Engineer: This site on the DUF1272 domain-containing protein is mostly loops, mixing charged side chains, backbone polar groups and hydrophobic patches. How does an antibody Fv satisfy all of that at once?

The target is: MLQLRPNCECCNRDLPNESLDARICTFECTFCSDCAESKLNNTCPNCRGELVRRPRRPAAALARNPASTERVFNPAGCTPA

The starting design is: VH: DVQLQESGPSLVKPSQTLSLTCSVTGDSVTSNAWSWIRKFPGNRLEYMGYVDYEGETYYNPSLKSRISITRDTSKNQYYLDLNSVTTEDTATYYCANGRLEYWGQGTLVTVSA VL: DIVLTQSPATLSVTPGNSVSLSCRASQSVSKRLHWYQQKSHESPRLLIKFVLLLESGIPSRFSGSGSGTDFTLSINSVETEDFGMYFCQQDSSTPPTFGGGTKLEIK

Co-folded model of the target and the binder:
Amino acid sequence: MLQLRPNCECCNRDLPNESLDARICTFECTFCSDCAESKLNNTCPNCRGELVRRPRRPAAALARNPASTERVFNPAGCTPA
Amino acid sequence: DVQLQESGPSLVKPSQTLSLTCSVTGDSVTSNAWSWIRKFPGNRLEYMGYVDYEGETYYNPSLKSRISITRDTSKNQYYLDLNSVTTEDTATYYCANGRLEYWGQGTLVTVSA
Amino acid sequence: DIVLTQSPATLSVTPGNSVSLSCRASQSVSKRLHWYQQKSHESPRLLIKFVLLLESGIPSRFSGSGSGTDFTLSINSVETEDFGMYFCQQDSSTPPTFGGGTKLEIK
């Protein structure tokens, strides 16, 4: 199931399910739109794949399958691939 | 073809400051984050800190205020300063990029009277 | 700090046999677990990032698995150039931390 990570890996900004700013790669590394665009050129630094808008989980599905609470914060890795 | 090369003294006396240089070629020091890592006798690795592409720093709390990481954009170098060293700081010191993908060859620094 | 515990500390193997190296985290690191090889007098070499992604130039006999707290590096049909130290590393939380290593040596 898609992991909804709580924050931007680059700047630690919160990215709750309702946010329109979350960007993800195929391995679910999560970045805010500002970092994805300005620091990463919309390419995941970890897998070199594309960063795309994260879909929001519908409320009923979220209640049954809540978002992840595991924060990943690694600003040292936040440079173009 | 990014290359990292550590340089500095191999012997430092207790209570002095250990100062190392990492020379970067094939990339600009302002285009990446740059890390220092050390390996103690007995193969324990410790992440020391980084300077990012904006010049902001992170230091491992284990080193508290003893550590400083800086850079010189005109020389394309970044530096490690570790104050008030003891024999427990004897280690091989490595520079590496922020994602720890490529490393320098390492330099052994011995702290001894 | 997240503690990574590697086992065994030393693994003796005859070339051609397969081995598995264990890395256990003190708390979940999700998939933020990476593997390095370090031979005598060399710097660490990144083998695998994010549990299972082989770095360019790394032989396909290396593979990784696991998630959360339990991770394995596998080497199918060990070759003589594979002997050395292996470290796991996490970057899920700051500071990044390394395991204590497993020495792979010839039997």
């Amino acid at each position: 199931m898609l992991q909804l990570r709580p924050n931007c890996e680059c700047c630690n900004r919160d990215l709750p399910n309702e946010s329109l700013d979350a960007r993800i790669c195929t391995f679910e590394c999560t970045f805010c739109s500002d970092c994805a665009e300005s620091k990463l050129n919309n390419t995941c630094p970890n897998c070199r794949g594309e960063l795309v808008r994260r879909p929001r989980r519908p409320a009923a599905a979220l209640a049954r399958n809540p978002a992840s609470t595991e924060r990943v914060f690694n600003p040292a890795g936040c440079t173009p691939a | 073809d990014v290359q990292l090369q550590e340089s500095g003294p191999s012997l430092v006396k207790p209570s002095q400051t250990l100062s190392l240089t990492c020379s970067v070629t094939g990339d600009s020091v302002t285009s990446n984050a740059w890390s220092w890592i050390r390996k103690f006798p007995g193969n324990r690795l410790e992440y020391m800190g980084y300077v990012d592409y904006e010049g902001e720093t992170y230091y491992n709390p284990s080193l508290k205020s003893r550590i400083s990481i800086t850079r010189d954009t005109s020389k394309n170098q970044y530096y490690l300063d570790l104050n008030s060293v003891t024999t427990e700081d004897t280690a091989t010191y490595y520079c590496a990029n922020g994602r720890l993908e490529y490393w320098g060859q390492g330099t052994l620094v011995t702290v001894s009277a | 700090d997240i503690v990574l515990t590697q086992s065994p500390a030393t693994l003796s193997v005859t070339p051609g046999n397969s081995v598995s190296l264990s890395c256990r985290a003190s708390q979940s690191v999700s998939k933020r677990l990476h593997w390095y090889q370090q031979k005598s007098h060399e710097s660490p070499r990144l083998l695998i990032k994010f549990v299972l992604l082989l770095e360019s130039g790394i032989p396909s006999r290396f593979s990784g698995s696991g998630s959360g707290t339990d991770f394995t590096l596998s080497i199918n049909s060990v070759e003589t150039e594979d002997f050395g130290m292996y470290f796991c590393q996490q970057d899920s939380s700051t500071p990044p931390t390394f395991g204590g290593g497993t020495k792979l040596e010839i039997k």

Analyst: The structures and outcomes I describe are unverified predictions from a structural model, not measurements. Numbering is sequential along each chain. Binder residues carry VH or VL, and unlabelled residues belong to the target.

Engineer: What is the expected outcome of VH G98Y/R99K with VL L53V, relative to the start?

Analyst: In CDR-H3, VH G98 grazes A76 and G77, while VH R99 rests on P45 and hydrogen-bonds to G77, T79 and P80. VL L53 lies against F27 and C47. Binding is likely much impaired. No reliable pose emerges, so contacts cannot explain why.

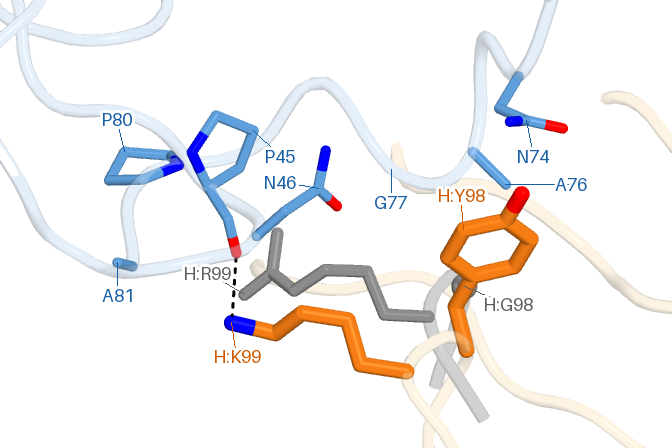
VH R99K and G98Y near P45, A76 and G77, with old side chains gray, new ones orange and target residues blue. In every panel, a dashed line is a polar contact in that particular model; some don't hold up in repeat predictions, and the text doesn't count them.

Engineer: Does VH S31Y/Y50N with VL R32F improve binding, or is it a liability?

Analyst: VH S31 brushes T79, and VH Y50 covers P75 and A76. VL R32, in CDR-L1, forms a salt bridge with E9 and leans on V72, close to the like-charged R5. The variant is a large predicted liability. Its placement is uncertain, but losing the E9 pairing may contribute.

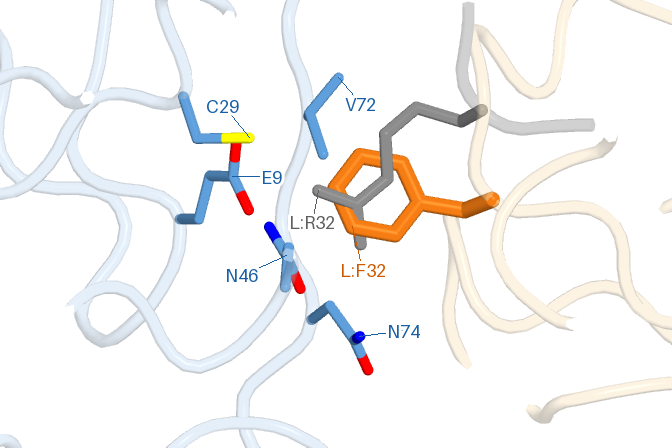
VL R32F near E9 and V72.

Engineer: Does VH G98Y with VL R32K/T94Y leave binding unchanged?

Analyst: VH G98 skims A76, VL R32 pairs with E9, and VL T94 just reaches F73. No, predicted binding falls sharply, with no dependable pose. Lysine keeps the charge but may miss arginine's geometry, though either tyrosine could also be responsible.

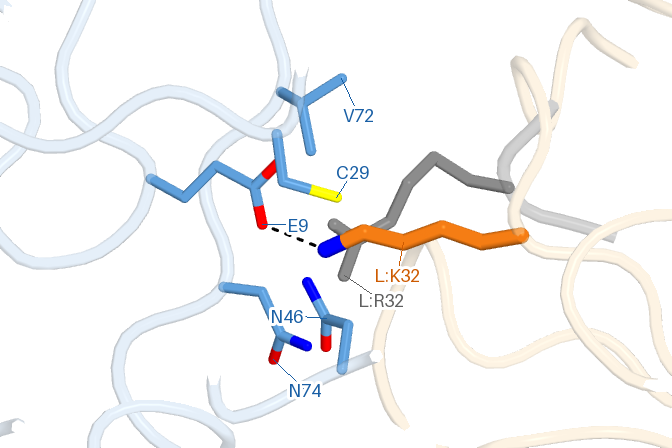
VL R32K near E9, N46 and V72.

Engineer: How would you categorise VH S31E/G98K with VL F50S?

Analyst: The VH residues make only glancing contacts, while VL F50, in CDR-L2, sits against N46. The prediction is strongly affinity-reducing. The pose is unresolved, but serine plausibly gives up useful aromatic packing.

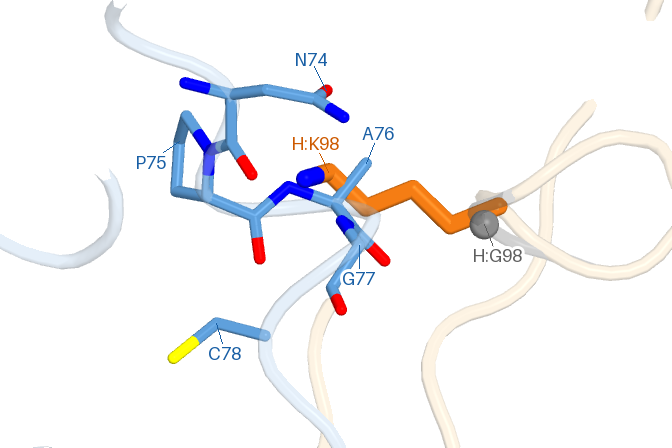
VH G98K laid onto the earlier design's pose, near A76 and G77.

Engineer: Is VH R99I/E101G with VL T94I a gain, a loss or neutral?

Analyst: VH R99 bonds to the backbone around G77, VH E101 grazes P45, and VL T94 grazes F73. It is a large predicted loss, without a trustworthy pose. Isoleucine's side chain cannot hydrogen-bond, which may matter.

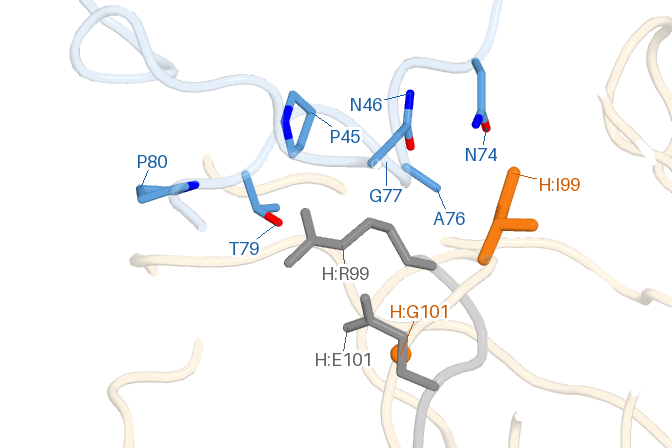
VH R99I and E101G near P45, G77 and T79.

Engineer: What do you expect from VH R99N with VL D91F/S92T, relative to the running best?

Analyst: Besides VH R99 and its backbone bonds, this involves CDR-L3, where VL D91 hydrogen-bonds to N74 and VL S92 pairs backbones with F73. Binding is likely comparable, so the start remains the running best. The new residues touch the target only lightly, but hydrogen bonds appear from VH Y53 to K39 and VL S30 to E70, perhaps compensating.

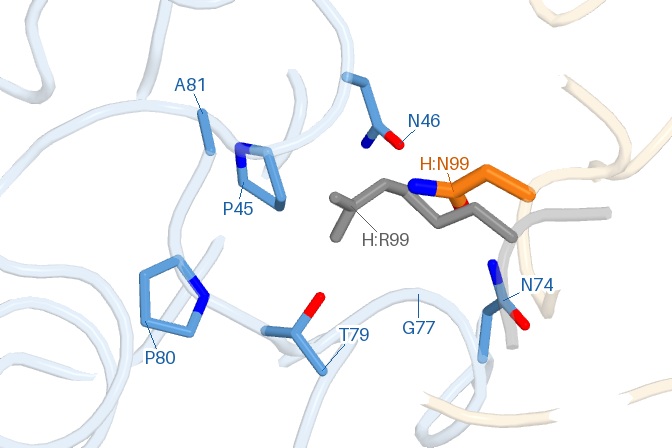
VH R99N near P45, N46, N74 and G77.

Engineer: Is VH E101D with VL R32M/S92M an improvement or a liability?

Analyst: VH E101 skims P45, VL R32 pairs with E9, and VL S92 bonds to F73. It is a severe liability in the model, with no settled pose. Methionine offers length without charge, so the missing salt bridge is again a suspect.

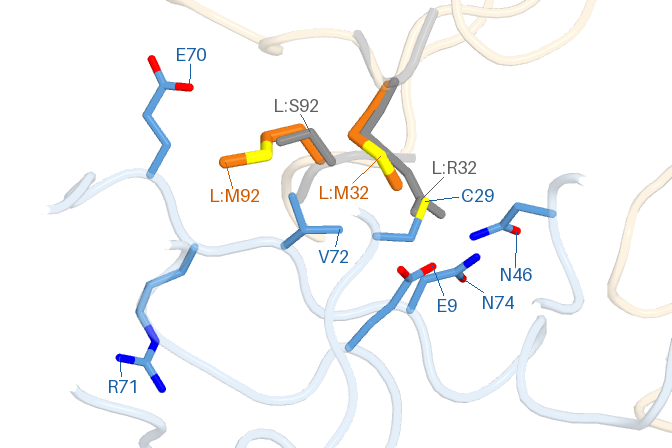
VL R32M and S92M laid onto the earlier design's pose, near E9, E70 and V72.

Engineer: Is binding unchanged by VH Y53W with VL L52Y/T94D?

Analyst: VH Y53, in CDR-H2, lies against K39, VL L52 rests on F27, and VL T94 brushes F73. No, expected binding drops steeply. Larger rings might crowd the interface, but there is no reliable pose to confirm that.

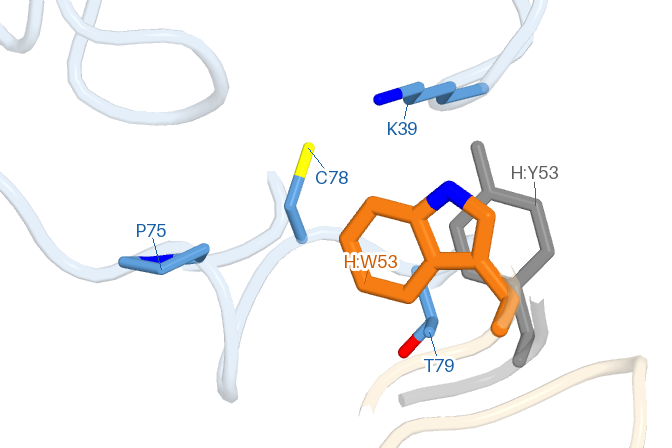
VH Y53W near K39 and T79.

Engineer: Which category fits VH S31Q/Y53D with VL L52I?

Analyst: VH S31 grazes T79, while VH Y53 and VL L52 pack against K39 and F27 respectively. It is predicted to be affinity-enhancing and becomes the running best. VH D53 forms a salt bridge with K39 and rests on T79, and neighbouring VH E54 also pairs with K39. VH Q31 and VL I52 make only light contact. Charge complementarity is a plausible reason, though no substitution is isolated.

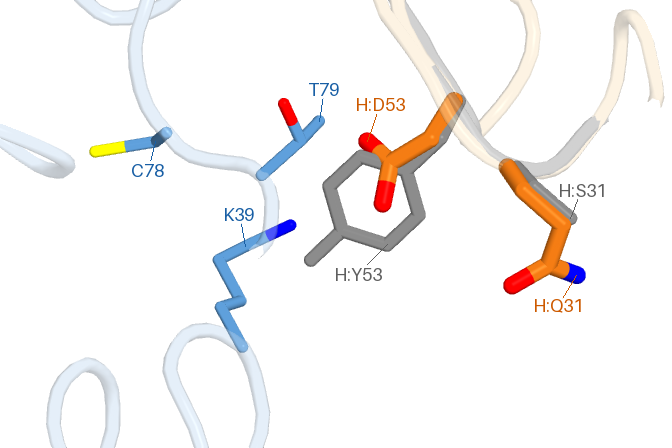
VH Y53D and S31Q near K39 and T79.

Engineer: On that background, is VH D52T/G98L with VL S92E a gain, a loss or neutral?

Analyst: VH D52 has no stable contact, VH G98 skims A76, and VL S92 bonds to the F73 backbone. It is a predicted gain, and all three carry forward. The pose shifts, VH T52 and L98 both pack against A76, and VL E92 pairs with R5, although near the like-charged E70. VH R99 gains hydrogen bonds to P45 and N46, and VH E101 pairs with R48, while VH N32 and A33 lose their contacts. Enclosing the small alanine and matching charges may outweigh those losses.

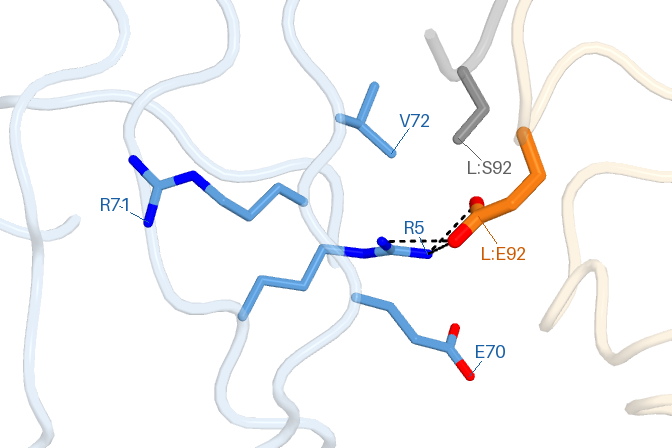
VL S92E near R5 and E70.

Engineer: How should VH N32D with VL V51I/D91N compare with the running best?

Analyst: None of these residues now touches the target consistently. Binding is likely much improved, making this the running best. The replacements make no steady contact either. VL K31 gains packing against F27, but the contacts do not explain so large a change.

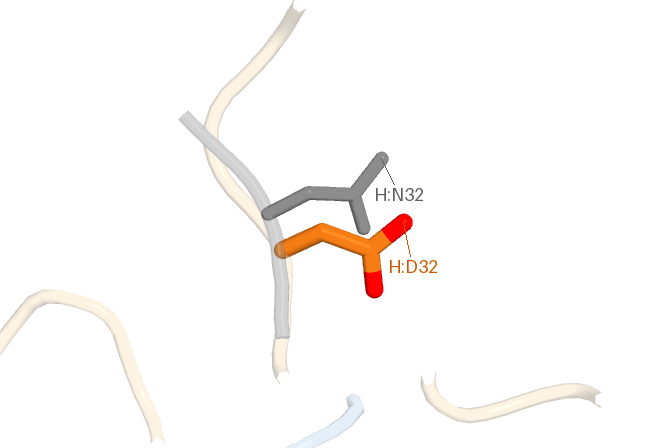
VH N32D, with no target residue close enough to draw.

Engineer: Does VH R99Y with VL K31I/I52L help, or is it a liability?

Analyst: VH R99 now hydrogen-bonds to N46 and the backbone of P45 and G77. VL K31 pairs with E28 and, like VL I52, rests on F27. This is a major predicted liability, with no credible pose. Removing positive side chains that have specific polar partners may be the cost.

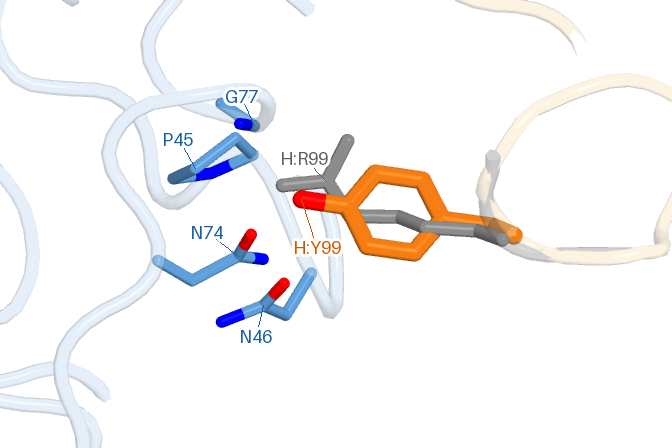
VH R99Y laid onto the earlier design's pose, near P45, N46 and G77.

Engineer: Does binding stay the same with VH Y50L/E101Q and VL S30D?

Analyst: VH Y50 covers A76, VH E101 now only grazes R48, and VL S30 hydrogen-bonds to Q3 and R5. No, computed binding goes far down. VH L50 packs against P75 instead, and VL D30 pairs with R5 but sits near the negative E28. VH R99 lets go of G77 and bonds to T79. Repulsion and the rearranged loop contacts may outweigh the new salt bridge.

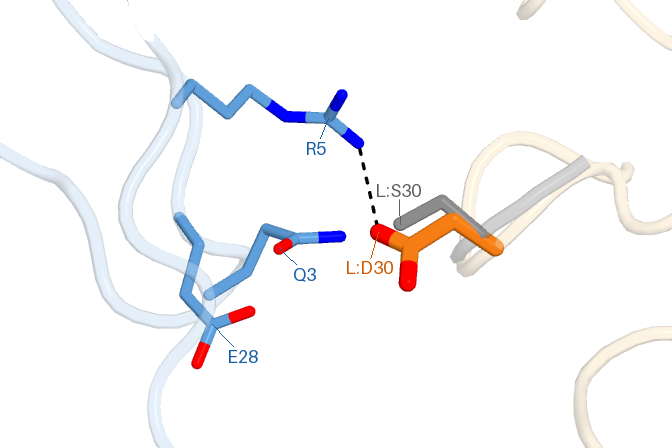
VL S30D near Q3, R5 and E28.

Engineer: How do you categorise VL S30G/R32K/F50Y?

Analyst: VL S30 bonds to Q3 and R5, VL R32 pairs with E9, and VL F50 nestles among F27, C29, N46 and C47. It is modelled as strongly affinity-reducing, and its placement is unclear. Glycine removes a hydroxyl, and even the conservative substitutions might disturb a close fit.

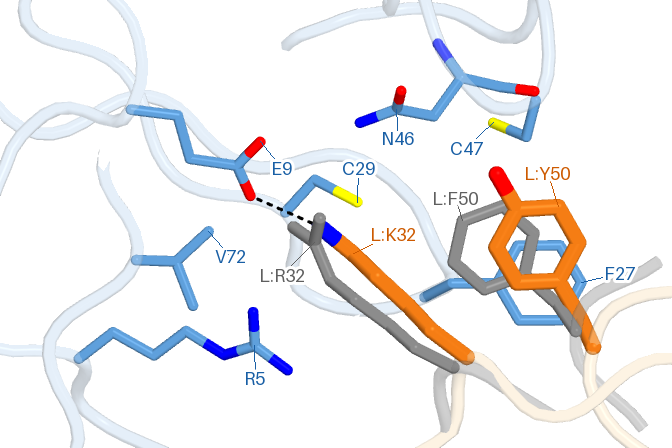
VL R32K and F50Y near E9, F27, C29, N46 and C47.

Engineer: Gain, loss or neutral for VH T52W/L98T with VL R32Y?

Analyst: Both VH residues lie against A76, and VL R32 meets E9 and V72. It is a large expected loss, with no reliable pose. Disturbed alanine packing or the absent salt bridge could account for it.

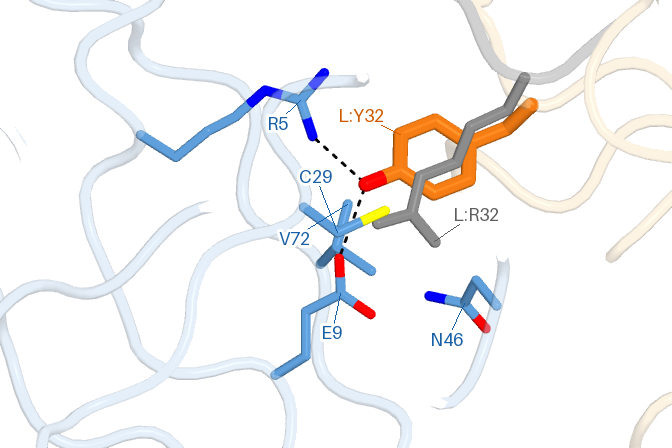
VL R32Y near R5, E9 and V72.

Engineer: Which design is best overall?

Analyst: The one carrying VH S31Q/N32D/D52T/Y53D/G98L and VL V51I/L52I/D91N/S92E. It is predicted to bind far better than the start, with a confidently modelled interface.

Its sequence is: VH: DVQLQESGPSLVKPSQTLSLTCSVTGDSVTQDAWSWIRKFPGNRLEYMGYVTDEGETYYNPSLKSRISITRDTSKNQYYLDLNSVTTEDTATYYCANLRLEYWGQGTLVTVSA VL: DIVLTQSPATLSVTPGNSVSLSCRASQSVSKRLHWYQQKSHESPRLLIKFIILLESGIPSRFSGSGSGTDFTLSINSVETEDFGMYFCQQNESTPPTFGGGTKLEIK

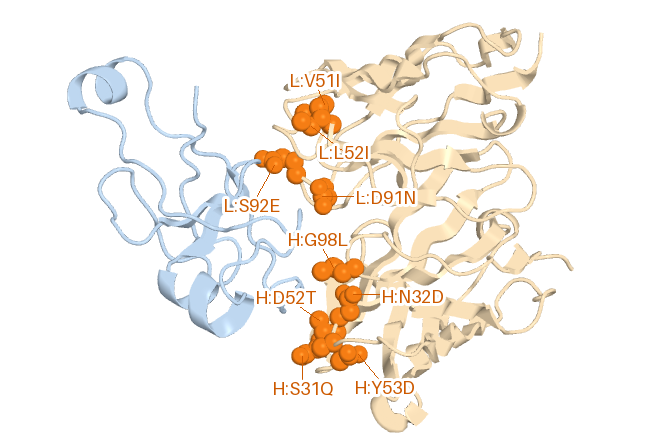
The final complex, with the target pale blue, the binder pale orange and side chains that differ from the start as orange spheres.

Engineer: So what does this target want from a binder?

Analyst: The predictions favor hydrophobic VL F50, I52 and L53 over the patch around F27 and C47, and VH Y50, T52 and L98 enclosing A76. They favor matched polar partners too: VL R32 for E9, VL K31 for E28, VL E92 for R5, and a neutral hydroxyl at VL S30 for Q3 and R5. VH R99 donates hydrogen bonds to the target's loops, although asparagine is tolerated there in one combination. Acidic VH D53 accompanies a gain, but its K39 pairing is not among the final contacts. VH D32 with VL I51 and N91 is worth keeping as a set, despite lacking steady contacts.

The predictions disfavor every variant that replaces VL R32, even with lysine, as well as those that replace VL F50 or VH Y50 or put tyrosine or lysine at VH 98. Because the substitutions come in groups, these preferences are inferences about each position.